Designing a nanobody against an Acaryochloris cupin

How can a binder grip a surface made largely of loops, where polar groups that water readily satisfies lie beside aromatic rings? That is the problem at this site on the Cupin 2 conserved barrel domain-containing protein from Acaryochloris.

Target sequence: MANLLEIVQKLSGGTSTWASEWVDNFNGNQVEIRVMRGAIANWHTHTDTDEMFVVLSDSVAIDTQNGSFNLVQNDCLVVKAGTQNRARTESTATLMTLISPTP

Starting nanobody: QVQLVETGGGLVQPGGSLRLSCTASGFTFRNYEMNWVRQAPGKGLEWLSGISGLGIFPSYADSVKGRFTISRDNAKNTLYLQMNSLQPDDTAVYFCARLKRLDGPRELDRMAYWGQGTQVTVSS

Predicted structure:
Amino acid sequence: MANLLEIVQKLSGGTSTWASEWVDNFNGNQVEIRVMRGAIANWHTHTDTDEMFVVLSDSVAIDTQNGSFNLVQNDCLVVKAGTQNRARTESTATLMTLISPTP
Amino acid sequence: QVQLVETGGGLVQPGGSLRLSCTASGFTFRNYEMNWVRQAPGKGLEWLSGISGLGIFPSYADSVKGRFTISRDNAKNTLYLQMNSLQPDDTAVYFCARLKRLDGPRELDRMAYWGQGTQVTVSS
């Protein structure tokens, strides 16, 4: 059992632009909590799997080749397999992500 | 295992051009952003350019914007850097690099996989 807000509080105690913690595996997905502070992720694509972003606090943009999605607290976005994407924020964001493990 | 191999370095006169190549293996190349980084003699690492997996979102450091062009050929698992208007300050070892995670922070200290580097020397 995990409390997501306790994990967020633990990660928010640091100063790095990017901190994350594994929560569990669910149907082949890694469930992670991520804190971003003025951070830009690299561009990436999951060839065969969808990726889910859930915003727990503040805001994040998800850029894709087909446009950008501005997400705020309690927004959820599924990025379909084969879609090139990245997360970015100019301020702070806390997210839960569900992604397949990379090799 | 992840392998990156740079080629195409050499000696060139000021104002000249070079094209660097980086051949990748051991991972699904088209899924990853790829990057060029250089290290001048006696200096730290300098990020130069990155390009998204499908090749449609390039980015550049201000120091090279307008002179360098990043591209990739996913059918050949190869990353390119076209360098024009080279100056003595561009003398460095040039590396291609990939971040550790598929979805991770685009930060120089998060690069986990590096090639051996290729030397570029700009002198008259």

All structures and outcomes here are computed, with no measured affinities behind them. Numbering is sequential along each chain, without an antibody scheme. Substitutions lie in the nanobody's binding loops, CDR1 to CDR3, and target residues are labelled as such. Each mutant is compared with its parent sequence, the best design so far.

1. Q: What does alanine in place of Arg106 do in CDR3? A: The predicted effect is neutral, and the parent sequence stays. Alanine removes a positive charge near target Arg86 while keeping the backbone hydrogen bond with target Ile40 and the packing against target Asn42. The long side chain seems dispensable.

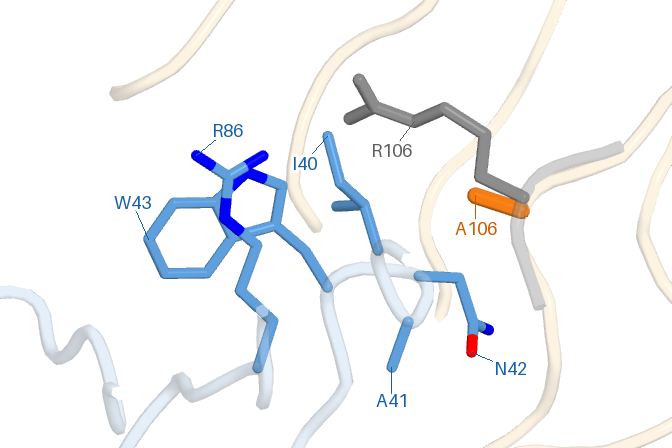
Alanine (orange, new) in place of Arg106 (gray, old), with target Ile40, Asn42 and Arg86 in blue. In every panel, a dashed line is a polar contact in that particular model; the text counts only contacts that most of the models share.

2. Q: What about arginine in place of Asn31 in CDR1, with proline in place of Leu102 and aspartate in place of Arg106 in CDR3? A: The mutant ranks far lower. The original residues hydrogen-bond to target Thr45, Thr47, Asn42 and Ile40. No reliable complex emerges, so blame cannot be divided.

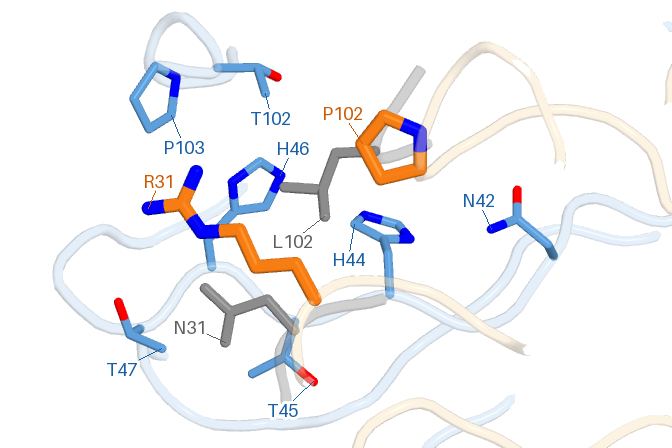
Arginine in place of Asn31 and proline in place of Leu102, near target His44, Thr45 and His46.

3. Q: How does proline in place of Arg106 fare? A: It is predicted to bind worse, and its placement is uncertain. Proline lacks an amide hydrogen and restricts the backbone, which may disturb the bond to target Ile40 that arginine and alanine both make.

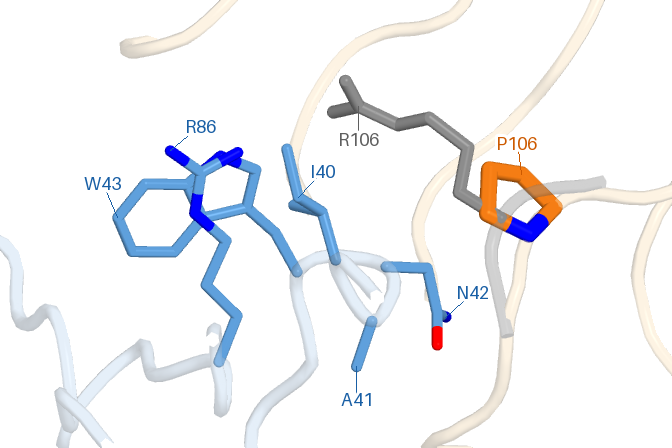
Proline in place of Arg106, beside target Ile40 and Asn42.

4. Q: What follows from serine in place of Arg30 in CDR1 and isoleucine in place of Leu102? A: The rank is about the same, and neither is kept. Position 30 only grazes the target either way. Isoleucine preserves leucine's contacts with target Asn42, His44 and His46, and also reaches target Thr102.

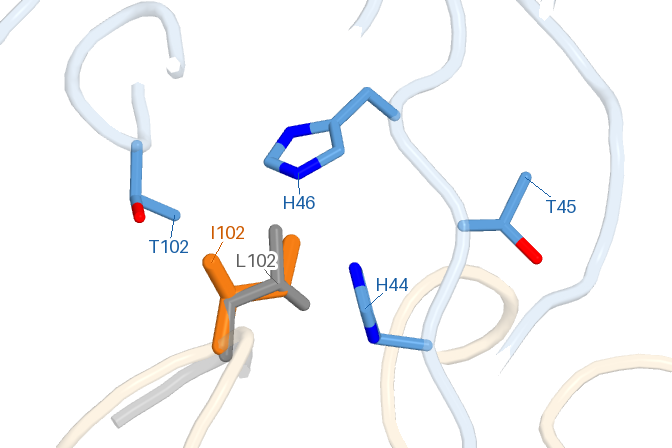
Isoleucine in place of Leu102, with target His44, His46 and Thr102.

5. Q: What about proline in place of Phe57 in CDR2 and phenylalanine in place of Leu99 in CDR3? A: Predicted binding is stronger, and this becomes the parent sequence. Position 57 gives up packing against target Trp43, Thr64 and Gln65, while Phe99, like leucine, rests against target Asn42. Binder Ile56 now meets target Trp43, and binder Arg101 gains a backbone bond to target Asn42, suggesting that the loops resettle. Neither substitution can claim sole credit.

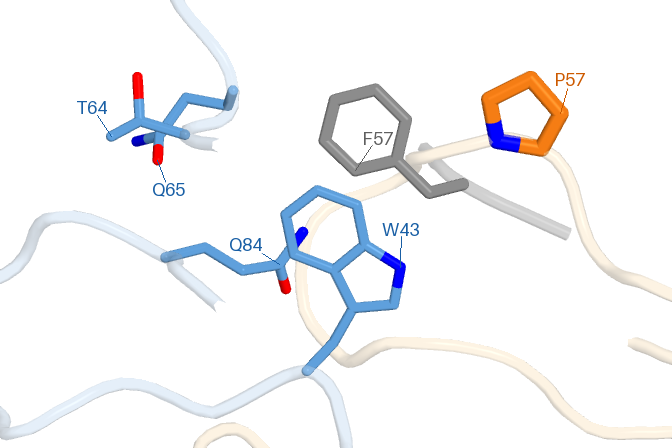
Proline in place of Phe57, with target Trp43, Thr64 and Gln65.

6. Q: What does arginine in place of Ser52 do in CDR2? A: It is predicted to be strongly deleterious. Serine lies against target Trp43 and hydrogen-bonds to target Gln84. The mutant finds no convincing binding position, perhaps because arginine is too large for that space.

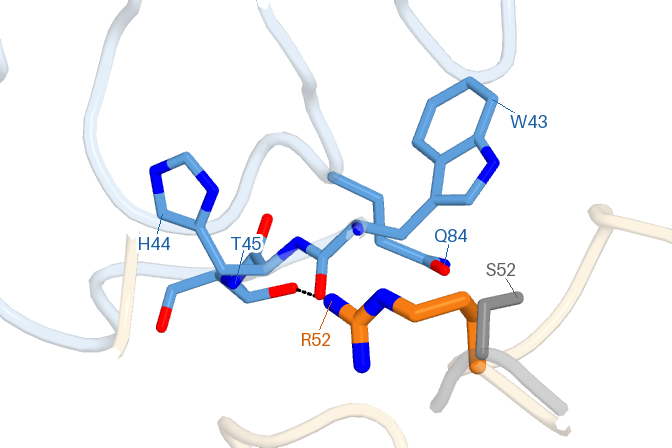
Arginine in place of Ser52, near target Trp43 and Gln84.

7. Q: How do valine in place of Phe99 and glutamate in place of Arg106 fare? A: Predicted binding is much weaker. Both parent residues lean on target Asn42, and the mutant cannot be placed reliably. Lost bulk, reversed charge or both could be responsible.

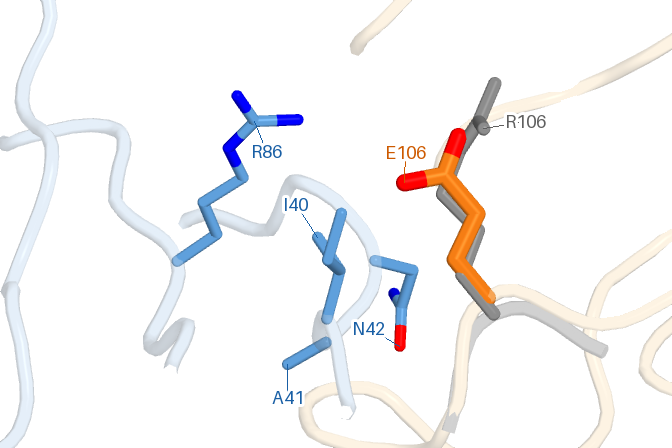
Glutamate in place of Arg106, with target Ile40, Asn42 and Arg86.

8. Q: What about glycine in place of Arg106? A: This mutant ranks lower. The backbone bond to target Ile40 survives, but packing against target Ala41 and Asn42 disappears. Since alanine is tolerated, even a methyl group may supply useful contact or restraint.

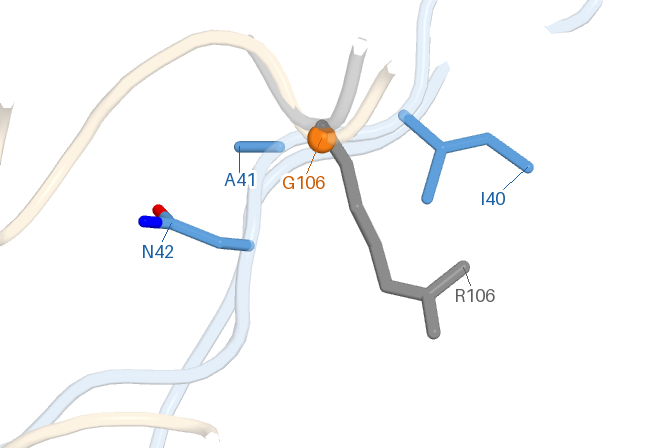
Glycine in place of Arg106, beside target Ile40, Ala41 and Asn42.

9. Q: What comes of methionine in place of Ser52 and leucine in place of Ile56 in CDR2, plus tyrosine in place of Arg106? A: The predicted effect is strongly negative. No trustworthy complex shows why, though methionine, like arginine, could crowd serine's spot by target Trp43 and Gln84. The other substitutions may contribute.

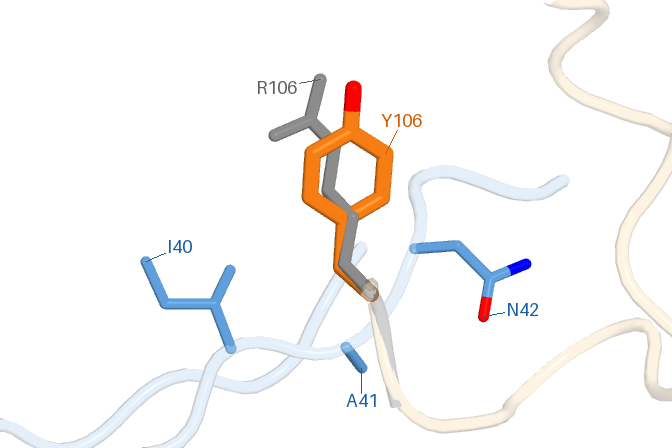
Tyrosine in place of Arg106, beside target Ile40, Ala41 and Asn42.

10. Q: What comes of lysine in place of Ile56, with aspartate in place of Arg101 and alanine in place of Arg106 in CDR3? A: The mutant ranks higher and becomes the parent sequence. Position 56 trades packing against target Trp43 and Gln65 for a backbone bond to target Gln84, and Ala106 still holds target Ile40. Position 101 loses a hydrogen bond to target Ser20 and a salt bridge to target Glu32, but no longer puts positive charge near target Arg34. That relief may outweigh the losses.

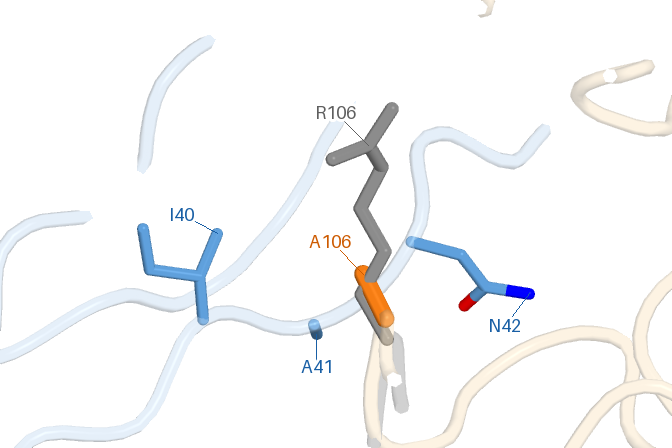
Alanine in place of Arg106, beside target Ile40, Ala41 and Asn42.

11. Q: What does the reversal, isoleucine in place of Lys56, do? A: It is predicted to be neutral, so lysine stays. Packing against target Trp43 and Gln65 returns as the bond to target Gln84 goes. With Ala106 also neutral earlier, Asp101 seems the likeliest source of the preceding gain.

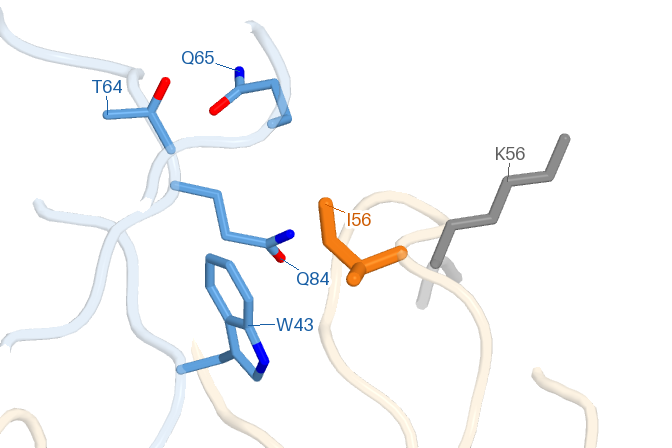
Isoleucine in place of Lys56, with target Trp43, Gln65 and Gln84.

12. Q: How does threonine in place of Pro58 fare in CDR2? A: It is predicted to bind better and joins the parent sequence. Neither residue touches the target consistently, so direct contacts do not explain this. Binder Asn31 regains a hydrogen bond to the backbone of target Thr45, possibly reflecting an indirect adjustment.

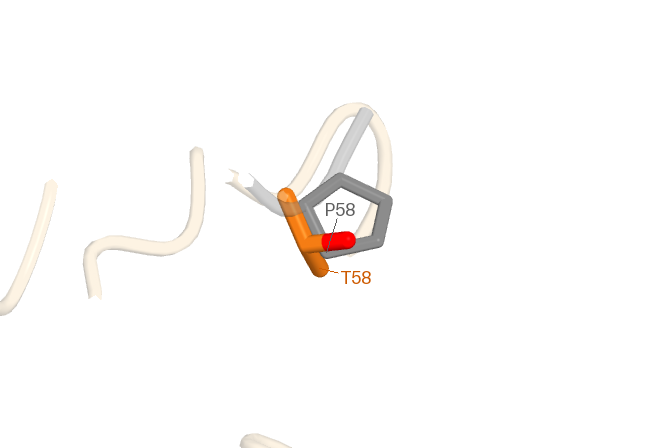
Threonine in place of Pro58, with no target residue close enough to draw.

13. Q: How does isoleucine in place of Leu108 fare in CDR3? A: Predicted binding is essentially unchanged, and leucine stays. Neither of these similar side chains makes lasting contact with the target.

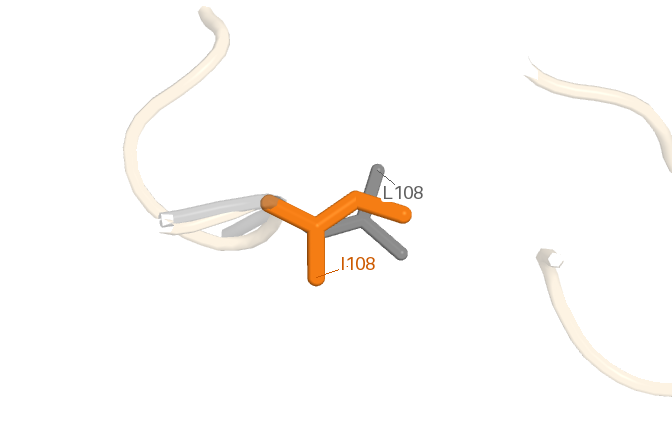
Isoleucine in place of Leu108, with no target residue close enough to draw.

14. Q: What about serine in place of Asn31, histidine in place of Leu54 in CDR2, and threonine in place of Asp101? A: The predicted effect is negative. Their hydrogen bonds persist, but position 31 stops packing against target Thr45, and position 54 against target Gln65. A looser fit or the lost charge at 101 may be the cost.

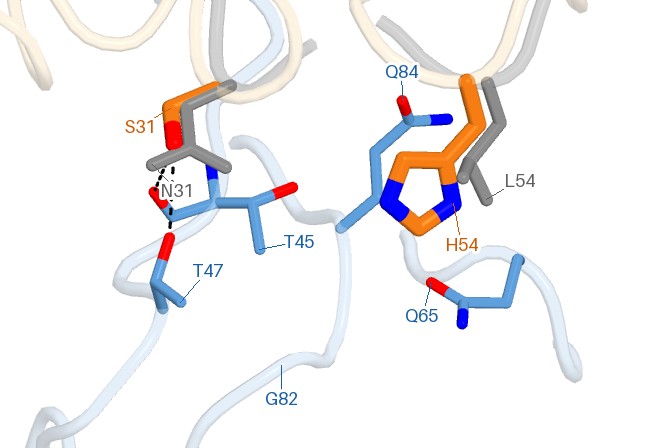
Serine in place of Asn31 and histidine in place of Leu54, near target Thr45, Gln65 and Gln84.

15. Q: What follows from lysine in place of Glu33 in CDR1 and tyrosine in place of Ala106? A: The mutant is predicted to bind far worse, with no dependable structure. Glutamate accepts a hydrogen bond from the backbone of target Trp43, which lysine's side chain cannot do. Tyrosine's bulk near target Asn42 may also matter.

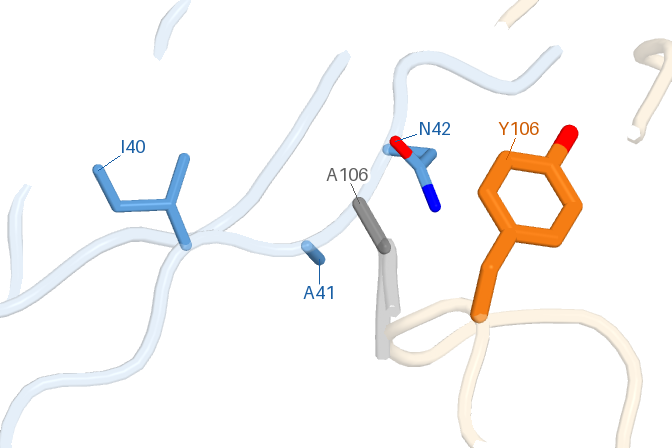
Tyrosine in place of Ala106, beside target Ile40, Ala41 and Asn42.

16. Q: How does CDR3 take tyrosine in place of Gly104, valine in place of Pro105 and serine in place of Glu107? A: The mutant ranks much lower. Backbone bonds to target Asn42 remain, and both Tyr104 and Val105 touch target Trp18, but the hydrogen bond to target Thr17 is lost. That loss seems small for such a drop, so glycine and proline may help shape the loop.

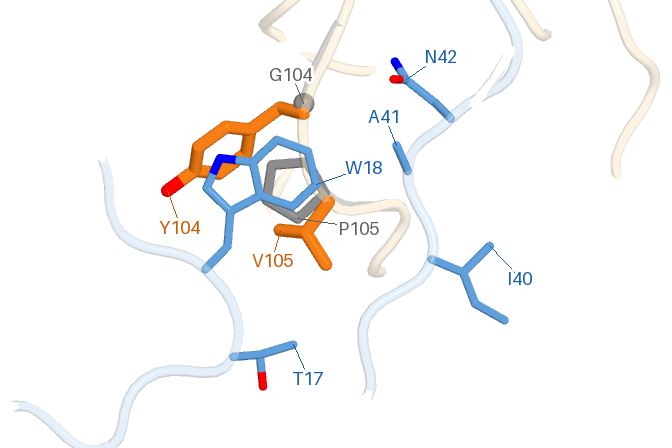
Tyrosine in place of Gly104 and valine in place of Pro105, near target Trp18 and Asn42.

17. Q: What about phenylalanine in place of Pro57 and aspartate in place of Glu107? A: Predicted binding is weaker. Phenylalanine recovers its old packing, but binder Leu54 loses target Gln65 and binder Lys56 loses target Gln84. The shorter aspartate only brushes target Thr17, where glutamate makes a hydrogen bond. Either substitution could be responsible.

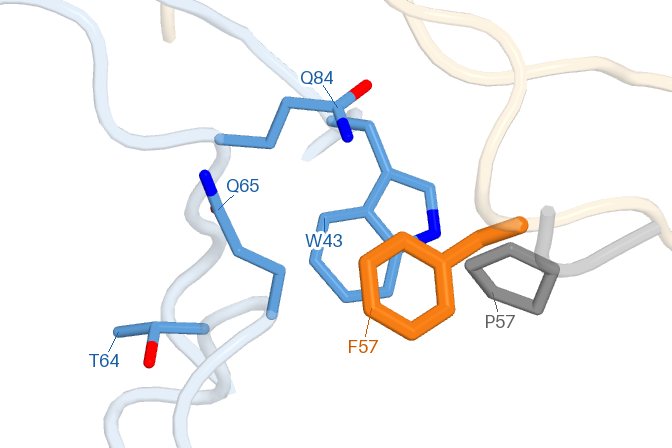
Phenylalanine in place of Pro57, with target Trp43, Gln65 and Gln84.

The best design is mutant 12, which carries Lys56, Pro57, Thr58, Phe99, Asp101 and Ala106. It ranks far higher than the start, and its interface is confidently predicted.

Final sequence: QVQLVETGGGLVQPGGSLRLSCTASGFTFRNYEMNWVRQAPGKGLEWLSGISGLGKPTSYADSVKGRFTISRDNAKNTLYLQMNSLQPDDTAVYFCARFKDLDGPAELDRMAYWGQGTQVTVSS

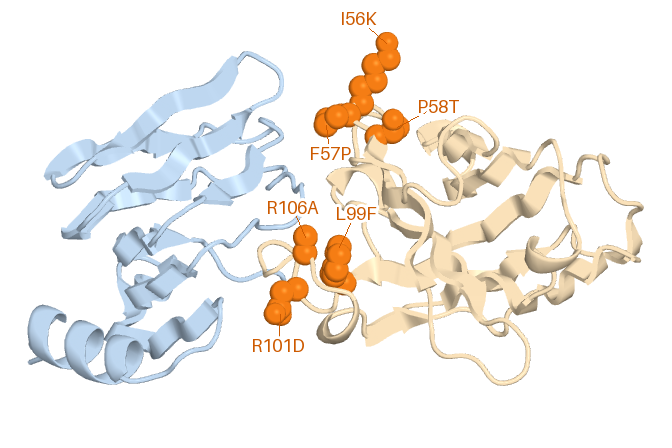
The final complex, with the target pale blue, the binder pale orange and the substituted side chains as orange spheres.

What does this target want? The predictions favor a binder whose backbone pairs with the target loop from Ile40 to Thr45, through binder Asn31, Glu33, Gly104 and Ala106. Around this, small polar Ser52 meets target Trp43 and Gln84, leucine or isoleucine at 102 covers target His44 and His46, Asp103 pairs with target Arg34, Pro105 lies against target Trp18, and Glu107 reaches target Thr17.

In the binder, they also favor Pro57 together with Phe99, threonine at 58, and probably aspartate over arginine at 101, while 56 accepts lysine or isoleucine. They disfavor arginine at 52 and glycine or proline at 106. Lysine at 33, acidic or aromatic residues at 106, and replacing Gly104, Pro105 or Glu107 also look risky, though that evidence comes only from combined substitutions.